# Side-chain replacements in a nanobody modelled against an archaeal ribonuclease P protein

The target was archaeal ribonuclease P protein component 2, possibly a single domain of it: MKKLPPALRKRKRYIAFEIIAIKKINSKDLIVAIRESLLSLFGDYFSADAEIWLEYFNGRQGILRCNHTALNKVKIALTLVGKVKDCKVIPLILGVSGTIKKCKRKYLRGVGNASSSNRI

The starting binder was a nanobody (VHH): QVQLQESGGGLVQAGGSLRLSCAASGGTFRLYVMGWFRQAPGKEREFVAASLALLDSTYYADSVRGRFTISRDNAKNTVYLEMNSLKPEDTAVYYCAAVNVTDTGDGEPEDFSFWGQGTQVTVSS

In silico complex, binder last:
Amino acid sequence: MKKLPPALRKRKRYIAFEIIAIKKINSKDLIVAIRESLLSLFGDYFSADAEIWLEYFNGRQGILRCNHTALNKVKIALTLVGKVKDCKVIPLILGVSGTIKKCKRKYLRGVGNASSSNRI
Amino acid sequence: QVQLQESGGGLVQAGGSLRLSCAASGGTFRLYVMGWFRQAPGKEREFVAASLALLDSTYYADSVRGRFTISRDNAKNTVYLEMNSLKPEDTAVYYCAAVNVTDTGDGEPEDFSFWGQGTQVTVSS
């Protein structure tokens, strides 16, 4: 039996996002809220299979890693986070890439490139 | 581009009440975190309260929680600080401040982009 081609193997995806809130959000609290959202929407199996990891977060912008097969569900779970602890939030997805470096360069303002010209 | 003007300061006896106003112009009011800071003589400027219309969110410093209320009138682009049960320790120049939601920080003065001129509040014992 032949091995799966590289394009069919599980791969990681990196979701660039921003959190709109009255103040910066603590990264530990954020990942808990994302995990709770994923669990609530899709159950324990999908939550574990998604293999989410917060690769970067400065309190306002970040990068969430997941398996490529879980990408759409993780995007939904992230978007539906309405509160982190006692702080109301609006998560915004800025883009998706296959590497952290590309994600920072293309989607995050003032990260990796140190340029304010990328702000909206 | 955002301009802020405070009003409503004055002299009040301890235990009294006062309402400050901050009129904002030159921006989309709904997209700004509007805050109140204060500075007593010889002290650093400190956070008092903030409001974000976009999320209907408010946040207070522990020293004023339960005594002060921040509110807003979106039609007038105005934010208010209702100060009750005033103490001599509340004596300060009160400043209105604003920052776009895309630039929010930890509530430190350097995290805010636009500032008013300040209004004096004096609480006599």

The site comprised target residues E18, I20 and I90 in strands, and A21, I22, K23, K24, R60, K88 and V89 in loops, a mixture of mainly aliphatic and basic side chains. Nothing here was measured: the structures and all effects on binding are estimates from structure prediction. Residues are numbered sequentially along each chain, without an antibody numbering scheme.

In the starting model, binder V33 of CDR1 and A50, L52 and S57 of CDR2 gathered around target I22. Binder L54 and L55 lay against the target's K88–I90 stretch, and Y59 against K23, while CDR3 reached target I20, I22–K24 and R60. Each mutant was made from, and compared with, the best design up to that point, called the template.

## 1. V33I

Replacing binder V33 with isoleucine gave a large predicted loss. This CDR1 valine had rested against target I22, whereas the mutant could not be placed on the target with confidence. Isoleucine keeps the branched, nonpolar character and adds only one carbon, so the space beside I22 may already have been full.

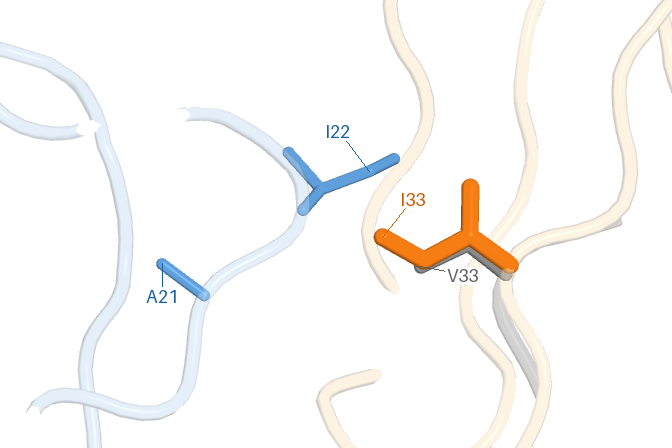
Binder V33I near target A21 and I22, with the old side chain in gray, the new one in orange and target residues in blue. In every panel, a dashed line is a polar contact in that particular model; the description keeps to bonds found in a majority of the models.

## 2. L54N

With L54N in CDR2, the modelled interface deteriorated sharply. The leucine had made a hydrophobic contact with target I90, and no reliable binding geometry emerged for the mutant. Asparagine is of similar size, but its polar amide is presumably a poor partner for an aliphatic side chain that offers no hydrogen bonds.

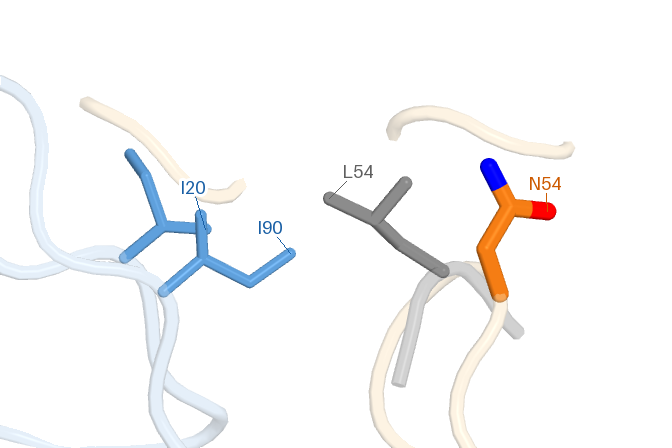
Binder L54N near target I20 and I90, with the mutant overlaid on the template's pose.

## 3. L52Y

The CDR2 replacement L52Y led to a large predicted loss. Binder L52 had nestled against target A21 and I22, and with tyrosine there the position of the nanobody became uncertain. A long, flat ring may not fit where a compact leucine did.

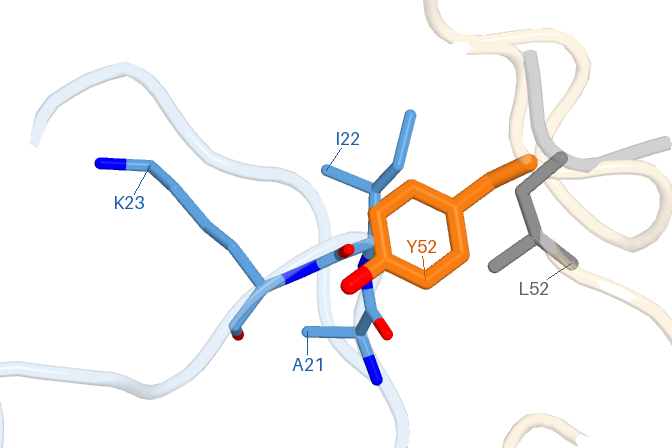
Binder L52Y near target A21, I22 and K23, with the mutant overlaid on the template's pose.

## 4. L52R and G105N

Together, L52R in CDR2 and G105N in CDR3 made the modelled interface far poorer. In the template, L52 touched target A21 and I22, and G105 shared a main-chain hydrogen bond with target K24; the mutant yielded no dependable complex. Arginine, like tyrosine, is longer than leucine, and it also brings positive charge to a basic region. Losing glycine might have altered the loop's backbone, but the two effects could not be separated.

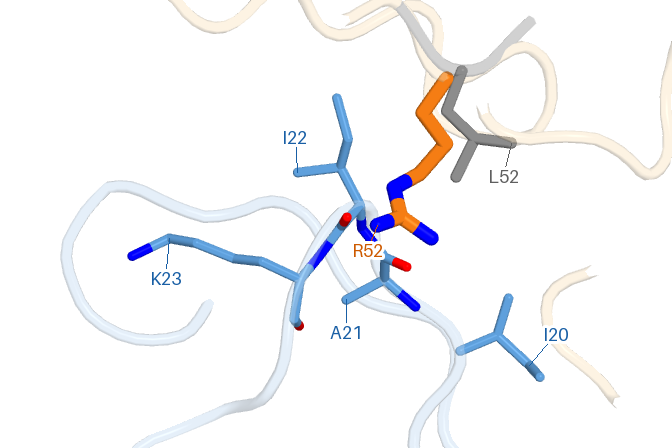
Binder L52R near target I20, A21, I22 and K23, with the mutant overlaid on the template's pose.

## 5. V101P

A large predicted loss followed V101P in CDR3. The valine had leaned on target I20, and the proline mutant found no well-defined placement. Proline is also nonpolar, but it restricts the backbone and lacks an amide hydrogen. It may have distorted the segment that includes binder T102, whose backbone was hydrogen-bonded to target R60.

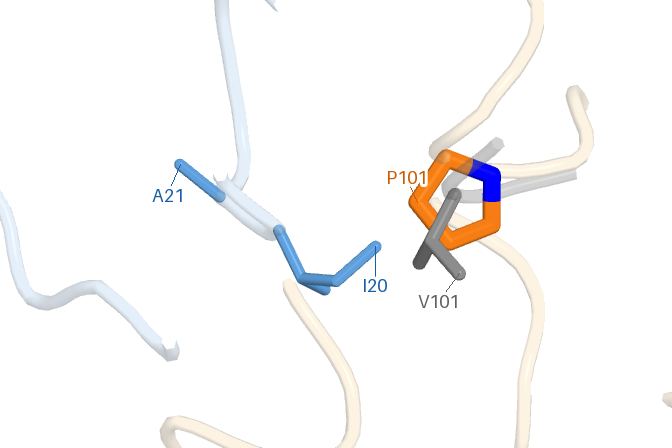
Binder V101P near target I20 and A21, with the mutant overlaid on the template's pose.

## 6. T58A

The modelled interface deteriorated with T58A. This CDR2 threonine had only grazed target I22, yet the mutant could not be positioned reliably. So marginal a contact does not explain the result, although threonine, which favors extended backbones, might have helped to hold its neighbors in place.

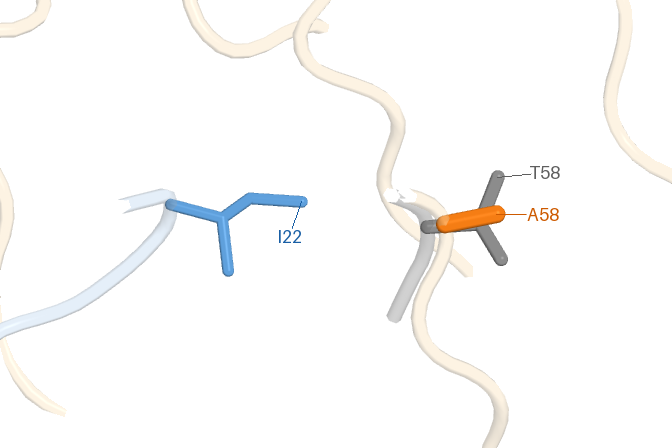
Binder T58A near target I22.

## 7. Y59D

Exchanging binder Y59 for aspartate produced a predicted gain. The CDR2 tyrosine had lain against target K23, and the aspartate formed a salt bridge with that lysine instead. Pairing with the charged tip of K23 was apparently worth more than contact through an aromatic ring. This mutant became the template.

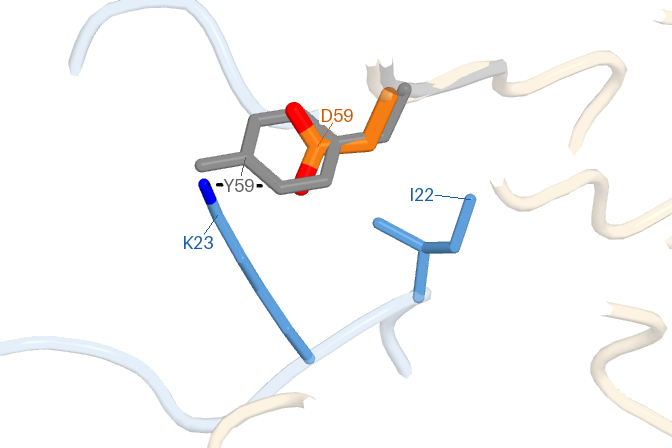
Binder Y59D near target I22 and K23.

## 8. L55Y and D59S

Combining L55Y and D59S, both in CDR2, caused a large predicted loss. Binder L55 had covered target K88, V89 and I90, and D59 had paired with K23; the mutant had no trustworthy orientation on the target. Tyrosine may have crowded the leucine's site, and serine has no charge with which to keep a salt bridge. Either replacement, or both, could have been responsible.

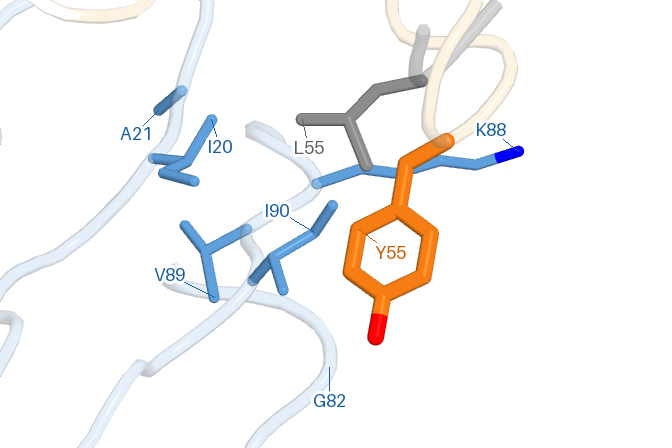
Binder L55Y near target I20, A21, G82, K88, V89 and I90.

## 9. D103V and D106E

The CDR3 pair D103V and D106E resulted in a predicted loss. Binder D103 had brushed target R60, whereas the valine made no persistent contact. At position 106, a faint contact with target K24 became both packing and a salt bridge with the longer glutamate.

Elsewhere, however, binder V33 lost its contact with target I22, and G105 its main-chain hydrogen bond with K24. These changes, perhaps with the removal of an acid near R60, seem to have outweighed the new ion pair. Neither replacement was tested alone.

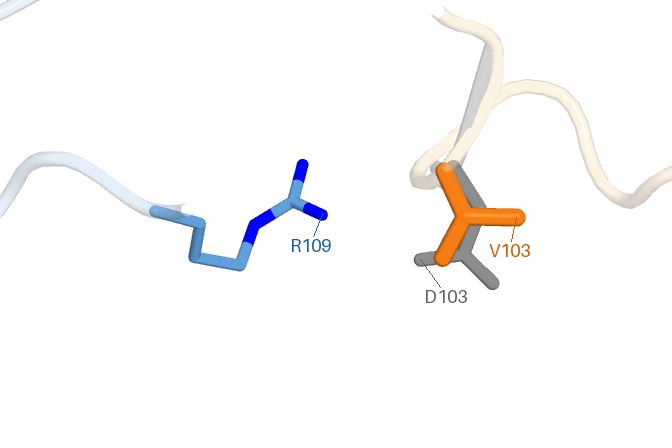
Binder D103V near target R109, with the template binder overlaid on the mutant's pose.

## 10. D59F

When binder D59 became phenylalanine, the modelled interface deteriorated severely. Phenylalanine cannot form the salt bridge with target K23, and no convincing complex was obtained. The result supported a preference for an acid here. The missing charge may not be the whole explanation, since the original tyrosine, also uncharged, had allowed a defined complex.

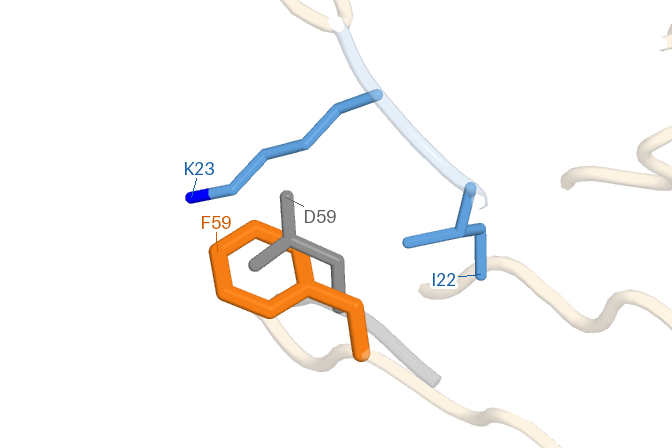
Binder D59F near target I22 and K23.

## 11. L54S

L54S in CDR2 brought a predicted loss. Unlike leucine, which touched target I90, serine kept no lasting contact with the target, and the adjacent binder L55 also lost its packing against target K88. As with asparagine, a polar residue seemed unable to stand in for the leucine, which may also help to position L55.

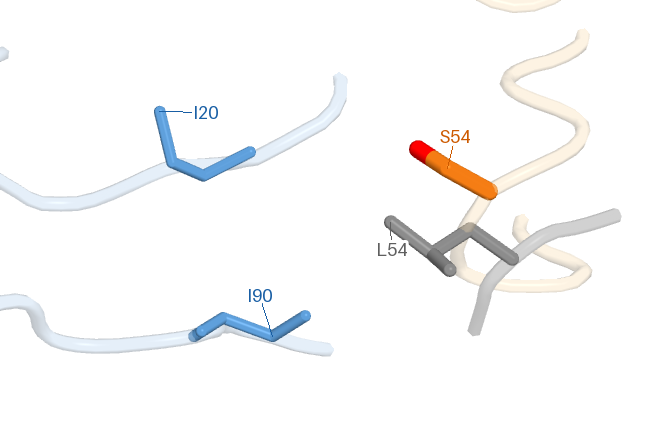
Binder L54S near target I20 and I90.

## 12. L54G and S57L

The mutant carrying L54G and S57L in CDR2 showed a large predicted loss. Binder L54 and S57 had contacted target I90 and I22, respectively, and after the change the binding mode was unresolved. Glycine removed the hydrophobic side chain at 54, in keeping with the earlier losses there. Leucine at 57 might have crowded I22, but its own effect was not isolated.

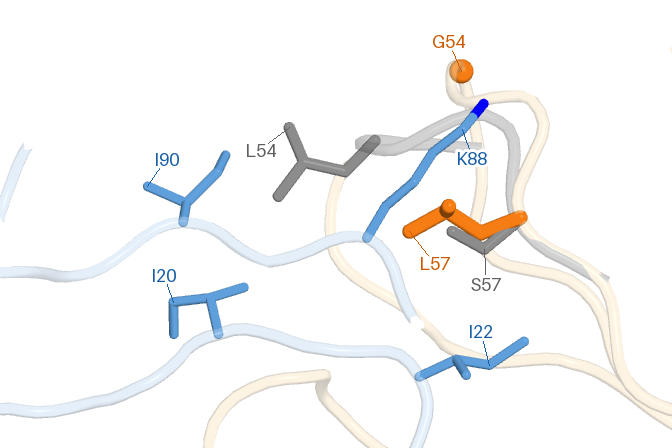
Binder S57L and L54G near target I20, I22, K88 and I90, with the mutant overlaid on the template's pose.

## 13. S51T and T104V

With S51T in CDR2 and T104V in CDR3, the modelled interface improved. Position 51 only skimmed target I22, before and after. In the template, T104 had made glancing contacts with target A21, I22, K24 and R60, whereas V104 settled against K23.

Valine has the shape of threonine with a methyl in place of the hydroxyl, which plausibly suits the hydrocarbon stem of a lysine. The visible change was at 104, but a contribution from T51 could not be excluded. Both replacements were carried forward.

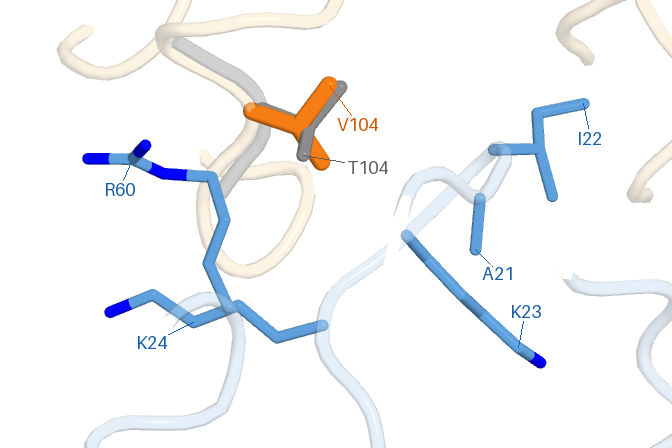
Binder T104V near target A21, I22, K23, K24 and R60.

## 14. G107L

Introducing leucine in place of binder G107 gave a predicted gain. The CDR3 glycine had no stable contact with the target, while the leucine reached target K23 and packed against it. This probably added nonpolar cover to a lysine already engaged by binder D59 and V104. L107 was kept in the template.

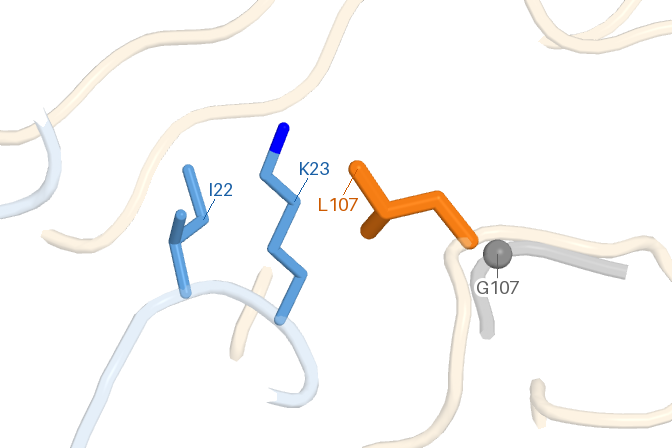
Binder G107L near target I22 and K23.

## 15. S57D and L107K

S57D in CDR2 and L107K in CDR3 together left the modelled interface essentially unchanged. The aspartate retained the serine's contact with target I22, and added packing against K88 and a hydrogen bond to its backbone. The lysine, in contrast, exchanged leucine's packing on target K23 for a close approach of two positive charges.

Binder D59 also gained contact with target I22, and D106 formed a salt bridge with K24, while G105 lost its main-chain bond to K24. Favorable and unfavorable changes may have cancelled, and the template was left as it was.

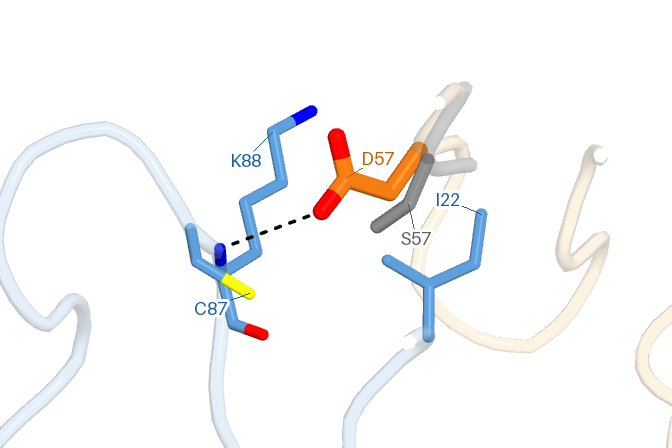
Binder S57D near target I22, C87 and K88.

## 16. V33M

Methionine in place of binder V33 in CDR1 caused a large predicted loss. It still touched target I22, and binder D106 gained a salt bridge with K24. However, the backbone hydrogen bonds from binder D56 to target K88 and from T102 to R60 disappeared, as did the packing of V104 on K23. The longer side chain may have nudged the nanobody out of register, consistent with the tight space suggested by V33I.

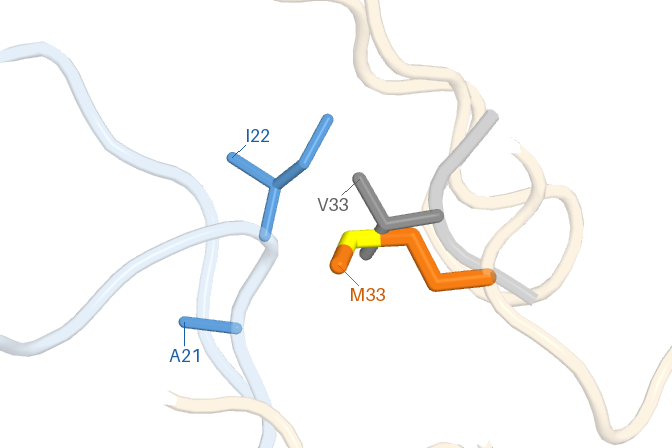
Binder V33M near target A21 and I22.

## 17. L107V

Shortening binder L107 to valine made the modelled interface deteriorate. Leucine had packed against target K23, which valine scarcely reached. Binder D59 gained packing on K23, but D56 lost its backbone hydrogen bond to target K88. Since both valine and glycine fared less well than leucine, this CDR3 position appeared to need reach as well as hydrophobicity.

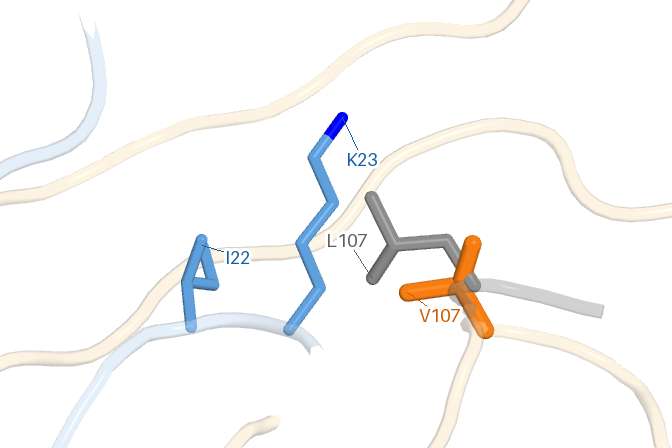
Binder L107V near target I22 and K23.

## The final design and what the target favors

The best design overall was mutant 14, which carried S51T, Y59D, T104V and G107L: QVQLQESGGGLVQAGGSLRLSCAASGGTFRLYVMGWFRQAPGKEREFVAATLALLDSTDYADSVRGRFTISRDNAKNTVYLEMNSLKPEDTAVYYCAAVNVTDVGDLEPEDFSFWGQGTQVTVSS

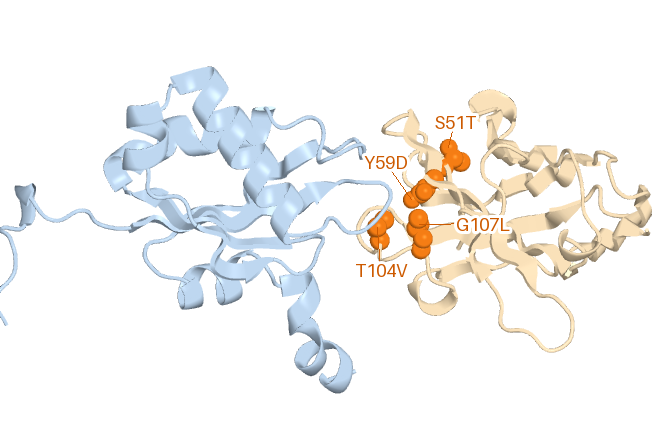
The whole final complex, with the target in pale blue, the binder in pale orange and side chains that differ from the start as orange spheres.

This design showed a large predicted gain over the starting nanobody, although confidence in its modelled interface was only moderate.

The predictions favored a close fit of compact side chains on the target's aliphatic residues. Binder V33, A50, L52 and S57 surrounded target I22, V101 met I20, and L55 lay across K88, V89 and I90. Leucine was also preferred at binder position 54, even though it was not among the final model's main contacts. Backbone hydrogen bonds linked binder L55 and D56 to target K88, T102 to R60, and G105 to K24, against which D106 also packed.

Every retained mutant changed the contacts with target K23. The models favored treating this lysine as both a charge and a hydrophobic surface, with an acid at binder position 59 and aliphatic side chains alongside: valine at 104, tested only together with T51, and the longer leucine at 107.

The predictions argued against larger side chains at binder positions 33 and 52, polar ones at 54, alanine at 58, proline at 101, loss of the acid at 59, and shortening of L107. A new salt bridge to target K24 gave no predicted gain in any mutant that formed one, and each time it came with the loss of backbone hydrogen bonding, so the models favored additions that left the existing fit intact.